The target was the phage tail assembly protein from Enterobacteriaceae.

Target sequence: MEAFLDSMIIPLSRPYTIDGVEYSELTMYEPKLRDKILFSKDKGDIEEKSARMMARLLNVSEQALYDLPACDYSRIEEAFNELVKTPTERKPIFS

Starting nanobody, numbered sequentially along the chain: EVQLVESGGGLVQPGRSLTLSCAASGFTGGFFWMGWYRQAPGKQRELVAAIISIFPGYADSVKGRFTISRDNAKNSIYLQMNSLRPEDTALYYCAALVTGNGGRTYWGQGTQVTVSS

Backbone model:
């Protein structure tokens, strides 16, 4: 089992509290066809639609994402871009 | 610096087609999303179509008539607009969020589409 075949660990620039629990990292799961379908049916503006998809893939609330520093949300965006590639094309983007 | 340049707008009759193009330059990394917005006179700017990486999405008013596509080799996105209606008349803007650039959204200057007899 490869730890990064269906998910990616995203280290945060600083500890961050979500629902009373402190995190120094988040785990994003690989998007699936269901995520594409849900995104297509979502009627929000692009920023809202993408945040809802990111929150689902991270298993956190949208509010938690809205409160993230922009530099940490950028890491989430980069992780998403890697996870849509085939596994052999993915590269480690965090150290 | 990041630049987005739209082209392909014009005056067309109802029921006809147009293809809008947006060429992107001046960036490193990739795009998180790219898309098309439009603004008609007296109205708020609205999302028409967008693509997040490989996931397209459309406003209800254009589903089935408009298709967004991407050509990575040309760093371009396109909007194929079929069965145009007078209510599609607007200034159409290309927009993009570039990864690794502070999460900043970039906008083109817009291209006018007018659908009128």
């Amino acid at each position: 089992m490869e730890a990064f075949l269906d998910s990616m660990i995203i280290p945060l620039s600083r500890p961050y509290t979500i629902d009373g629990v402190e995190y120094s990292e988040l785990t994003m799961y690989e998007p699936k066809l269901r995520d594409k379908i849900l995104f297509s049916k979502d009627k929000g503006d692009i920023e809202e639609k993408s945040a809802r998809m990111m929150a689902r893939l991270l298993n956190v609330s949208e509010q938690a994402l809205y409160d993230l520093p922009a530099c940490d949300y950028s890491r989430i965006e980069e992780a998403f871009n890697e996870l849509v590639k085939t596994p052999t094309e993915r590269k480690p983007i965090f150290s | 610096e990041v630049q987005l340049v739209e082209s392909g707008g014009g005056l067309v009759q109802p029921g006809r087609s147009l293809t809008l193009s947006c060429a992107a330059s001046g960036f490193t990394g990739g795009f998180f999303w790219m898309g098309w917005y439009r603004q008609a006179p007296g109205k708020q700017r609205e999302l028409v179509a967008a693509i997040i990486s490989i996931f397209p999405g459309y406003a209800d008013s254009v589903k089935g008539r408009f298709t967004i596509s991407r050509d990575n080799a040309k760093n371009s996105i396109y909007l194929q607009m079929n069965s145009l209606r007078p209510e599609d008349t607007a200034l159409y803007y290309c927009a993009a969020l570039v990864t690794g650039n502070g999460g900043r959204t970039y906008w083109g200057q817009g291209t006018q589409v007018t659908v009128s007899s």

All structures and binding outcomes described here were computed, not measured.

## Trial 1: S53L

When it came to S53L, predicted binding got worse. In the starting design, this CDR2 serine only grazed the target's F80, N81 and V84. Leucine might seem suited to such a largely hydrophobic patch, but the variant could not be placed reliably, perhaps for lack of room.

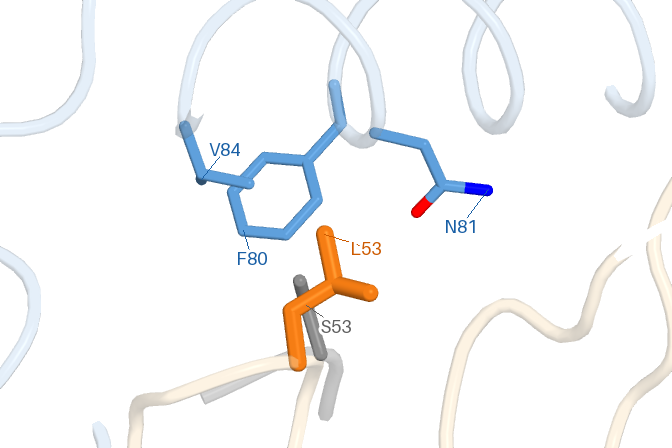
S53L, with the old side chain in gray, the new one in orange, and target residues F80, N81 and V84 in blue. Here and below, any dashes link polar atoms that lie close in one sampled model; the text counts only contacts that most of the models share.

## Trial 2: F32N and F55E

Introducing F32N and F55E together gave looser predicted binding. F32 in CDR1 had rested against the target's S50, M54, E77 and F80, and F55 in CDR2 against its P31, D35, K36, F39 and M53. No dependable binding mode emerged. Swapping both rings for polar groups probably cost hydrophobic contact, though the effects could not be separated.

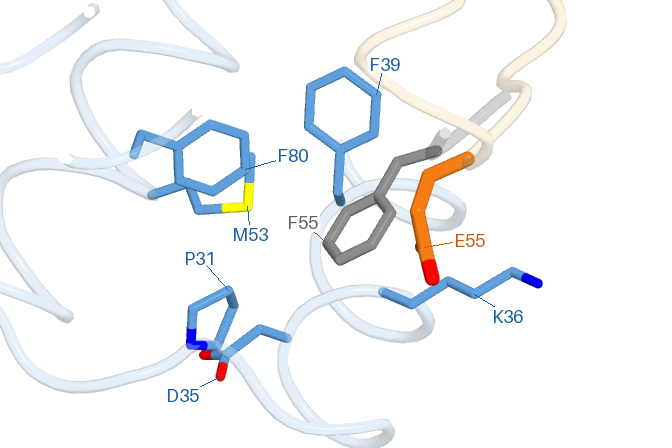
F55E, with the variant laid onto the earlier design's pose, near target residues P31, K36, F39 and M53.

## Trial 3: F55P

In the presence of F55P, modelled binding appeared diminished. The variant had no convincing placement. Proline is nonpolar, but it probably could not span the target surface from P31 to M53 as phenylalanine had, and it may also have distorted CDR2.

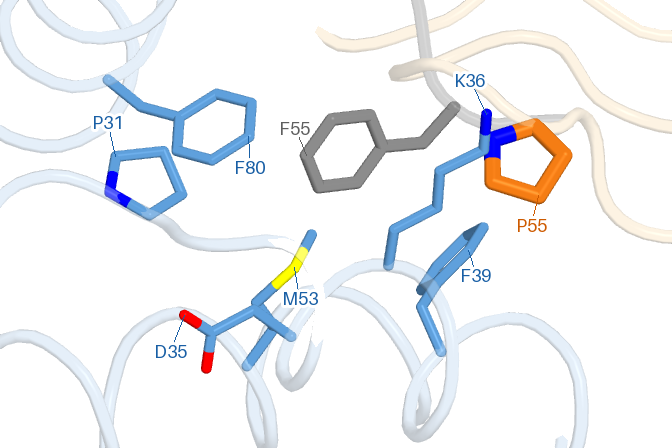
F55P beside target residues P31, K36, F39 and M53.

## Trial 4: G57S

The G57S variant was predicted to perform better than the incumbent. Glycine at this CDR2 position had only brushed the target's F39 and K49. Serine settled against F39 and hydrogen-bonded to K49, suggesting that a small polar side chain could use both neighbors without crowding them. G57S was carried forward.

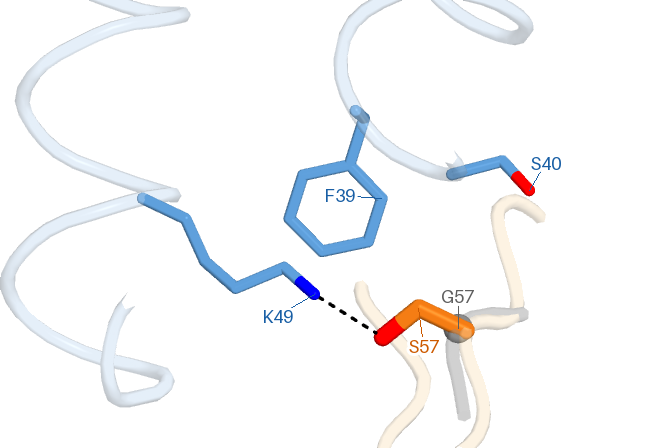
G57S with target residues F39, S40 and K49.

## Trial 5: S57R

The sequence containing S57R was predicted to bind far more loosely. Its position on the target was uncertain, but arginine would bring a long, positively charged side chain to where serine had bonded to the target's K49. Repulsion and crowding were both plausible causes.

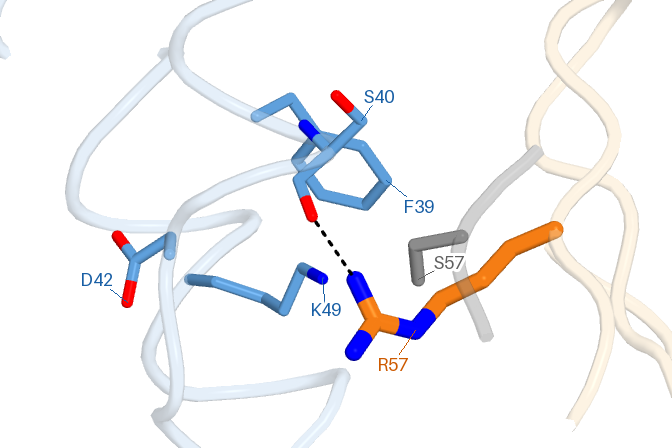
S57R near target residues F39, S40, D42 and K49.

## Trial 6: F55E

When it came to F55E alone, computed binding got much worse. The incumbent's ring lay against the target's P31, D35, K36, F39, M53 and F80, whereas the variant yielded no trustworthy complex. A carboxylate would presumably be costly to bury among these mostly nonpolar groups, even with K36 nearby.

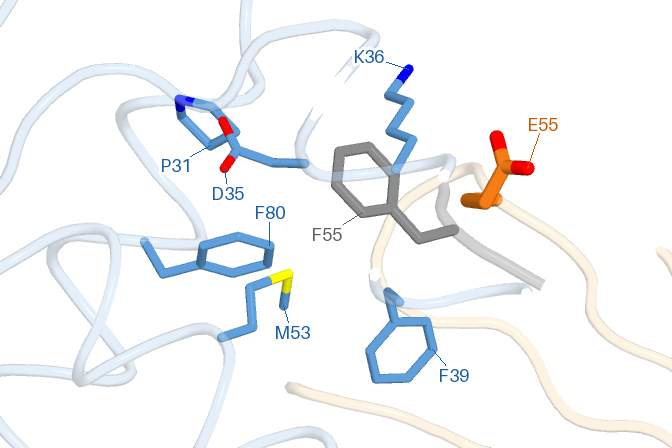
F55E among target residues P31, D35, K36, F39, M53 and F80.

## Trial 7: L97I

With L97I introduced, we saw looser predicted binding. This CDR3 leucine had made glancing contact with the target's E77, and isoleucine made equally marginal contact with its E47. Such faint contacts did not explain the decline.

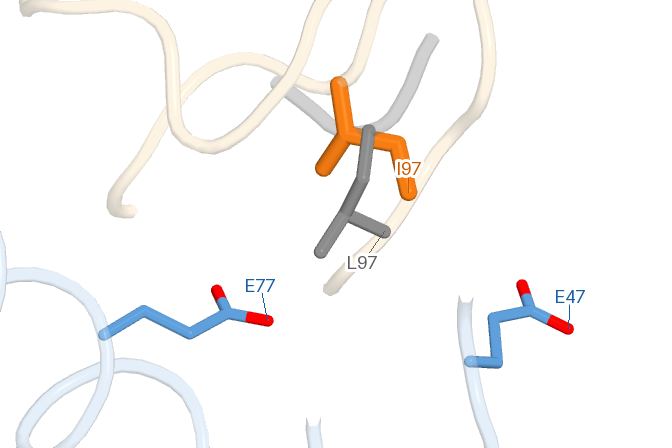
L97I with target residues E47 and E77.

## Trial 8: F32K and P56H

In the presence of F32K and P56H, modelled binding appeared greatly diminished. Lysine replaced the ring that had met the target's M54 and F80, while histidine replaced a CDR2 proline that skimmed its K36, F39 and S40. The variant could not be positioned with confidence. Either a buried charge or an altered loop could have been responsible.

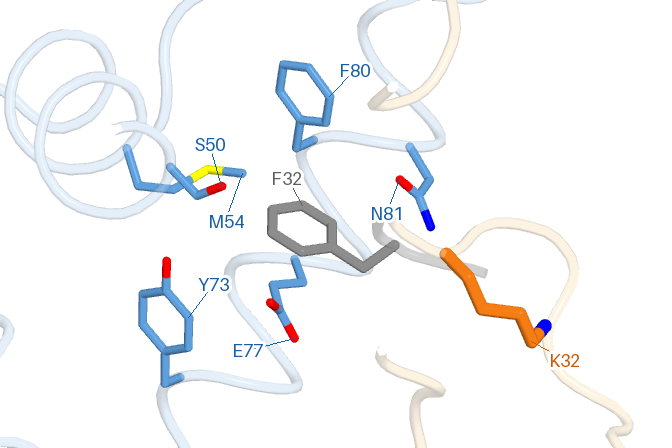
F32K beside target residues S50, M54, E77 and F80.

## Trial 9: A50H and S53E

The variant with A50H and S53E, both in CDR2, performed far worse than the incumbent in the predictions. H50 kept alanine's contact with the target's I46, and E53 kept serine's contact with its V84 while also reaching N81. However, the binder's framework residue Y37 lost its hydrogen bond to the target's D45. Added bulk at either position may have shifted the nanobody.

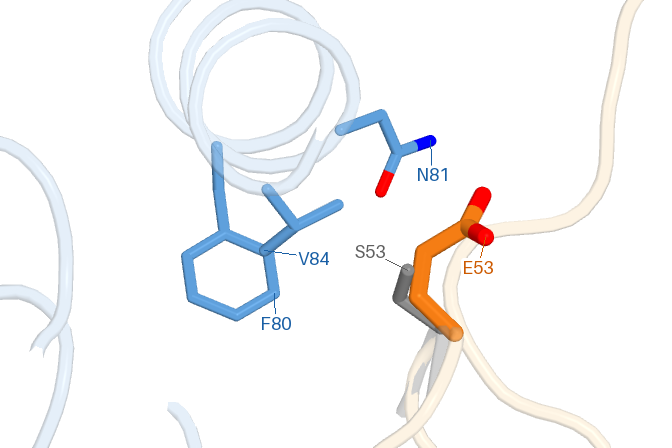
S53E with target residues F80, N81 and V84.

## Trial 10: F55D and G102F

The sequence containing F55D and G102F was computed to bind much more loosely. Aspartate removed the ring that met the target's P31, F39 and M53, and phenylalanine replaced a CDR3 glycine that scarcely reached its A70. No reliable arrangement was found. The F55E result made the aspartate a likely cause, but G102F was not tested alone.

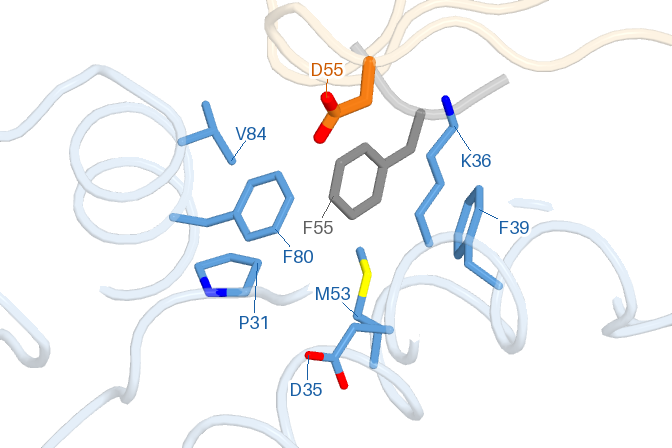
F55D near target residues P31, F39, M53 and F80.

## Trial 11: F32V

As for F32V, predicted binding got far worse. Phenylalanine had engaged the target's S50, M54, E77 and F80, but valine retained only E77. The binder's I52 also lost contact with the target's I46 and S50. Hydrophobicity alone seemed insufficient: the ring's reach probably helped seat the neighboring CDR2 as well.

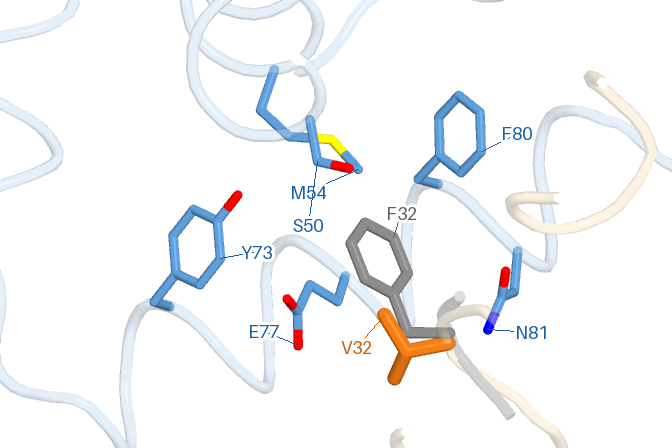
F32V among target residues S50, M54, E77 and F80.

## Trial 12: S53W

Introducing S53W produced much looser binding in the model. Tryptophan lay against the target's V84 just as serine had, so the contacts offered no clear explanation. Taken with S53L, the result suggested that this position tolerated bulk poorly.

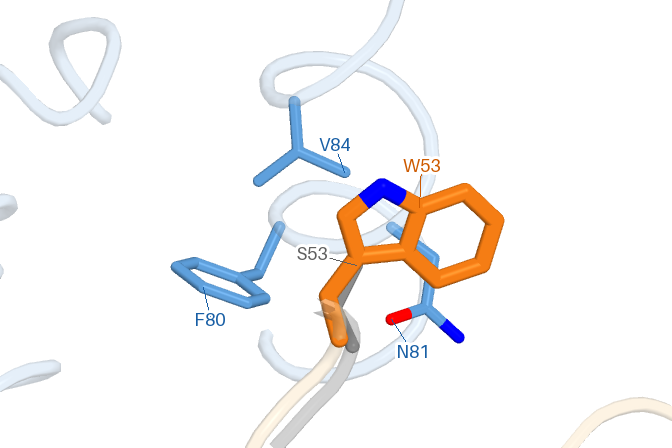
S53W beside target residues F80, N81 and V84.

## Trial 13: F32Q

With F32Q present, predicted binding appeared diminished. Glutamine kept only the target's E77 from the ring's former partners, and the interface rearranged. The binder's S53 moved from the target's V84 to F80, while binder residues I54 and L97 picked up target residues V84 and E47, respectively. Hydrogen bonds were lost from the binder's F31 backbone to the target's N81, and from Y37 to the target's D45. The new packing apparently did not repay those losses.

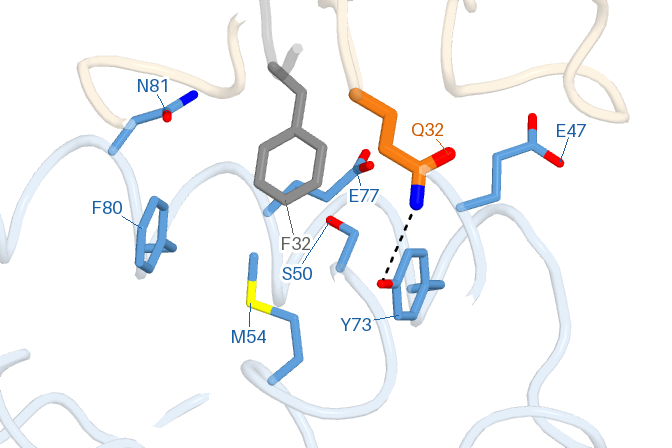
F32Q with target residues E47, M54, E77, F80 and N81.

## Trial 14: G30S and L97H

Against the target, the variant with G30S and L97H was predicted to outperform the incumbent. In CDR1, glycine had made no lasting contact, and serine just reached the target's N81. In CDR3, histidine turned leucine's passing contact with the target's E77 into a hydrogen bond, and the binder's T99 came to rest on the target's E78. A donor facing a carboxylate made chemical sense, but neither mutation was tested separately. Both were carried forward.

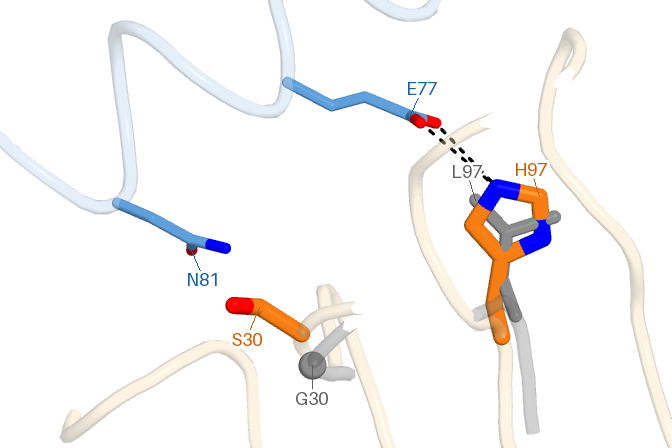
L97H and G30S with target residues E77 and N81.

## Trial 15: S57N

The sequence containing S57N bound with about the same predicted tightness. Asparagine preserved serine's contact with the target's F39 and its hydrogen bond to K49. It also leaned on K49 and hydrogen-bonded to the target backbone at F39, S40 and D42. The cost of stripping water from these polar groups may have offset the extra bonds. The incumbent kept serine.

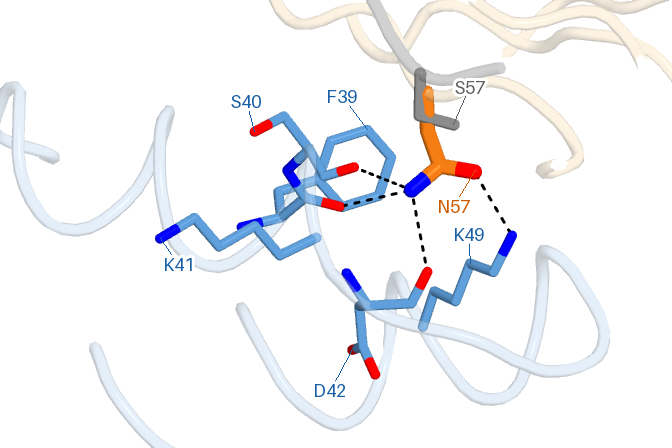
S57N near target residues F39, S40, D42 and K49.

## Trial 16: S53G

When it came to S53G, predicted binding got better. Serine had sat against the target's V84, whereas glycine only skirted F80 and V84, and the binder's F55 lost contact with the target's D35 and F39. The contacts therefore did not explain the gain. Glycine may have relieved crowding or backbone strain, consistent with the setbacks for every larger residue tried here. S53G was kept.

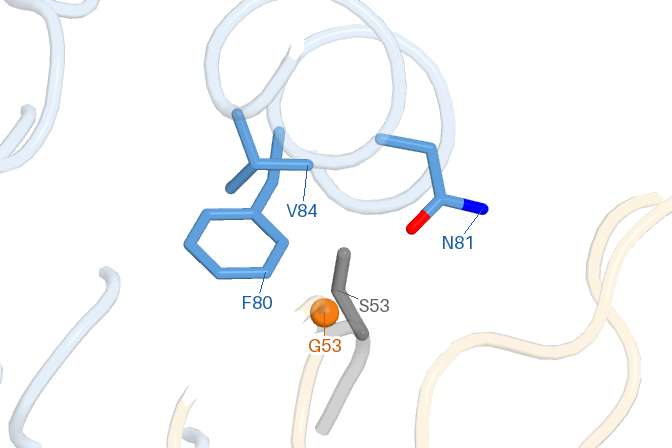
S53G beside target residues F80, N81 and V84.

## The overall best design

The best design combined G30S, S53G, G57S and L97H. It was predicted to bind far better than the starting nanobody, with a confidently modelled interface.

Final sequence: EVQLVESGGGLVQPGRSLTLSCAASGFTGSFFWMGWYRQAPGKQRELVAAIIGIFPSYADSVKGRFTISRDNAKNSIYLQMNSLRPEDTALYYCAAHVTGNGGRTYWGQGTQVTVSS

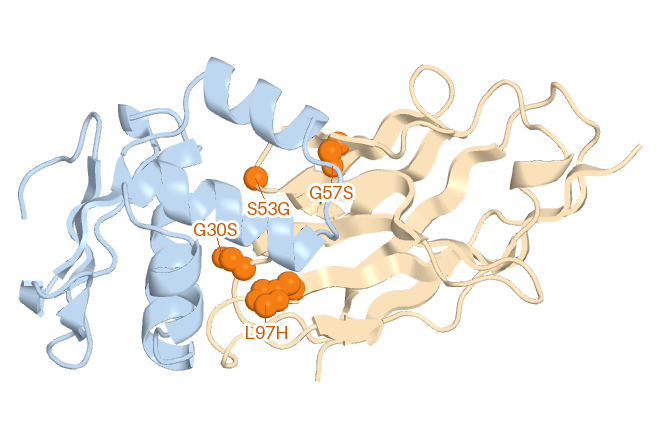
The whole final complex, with the target in pale blue, the binder in pale orange and side chains that differ from the start as orange spheres.

## What this target wants from a binder

The predictions favored phenylalanine at binder positions 32 and 55. In the final complex, F32 covered the target's S50, M54, E77 and F80, and F55 covered its P31, K36, M53 and F80. The binder's I52 extended this hydrophobic core, while W33 and A50 met the target's I46.

Around that core, the predictions favored glycine at binder position 53 and a modest, neutral hydrogen-bonding residue at 57, with serine and asparagine about equal opposite the target's K49. Histidine at 97, facing the target's E77, was favored in combination with serine at 30. Further polar links, from positions that were never varied, joined the binder's Y37, D60 and T105 to the target's D45, K43 and E47, respectively, and the binder's F31 and G100 backbones to the target's N81 and S74.

The predictions argued against replacing either core phenylalanine with a smaller, polar or charged residue, adding bulk at 53, or placing arginine at 57 or isoleucine at 97. They seemed to favor a comfortable fit over simply adding contacts.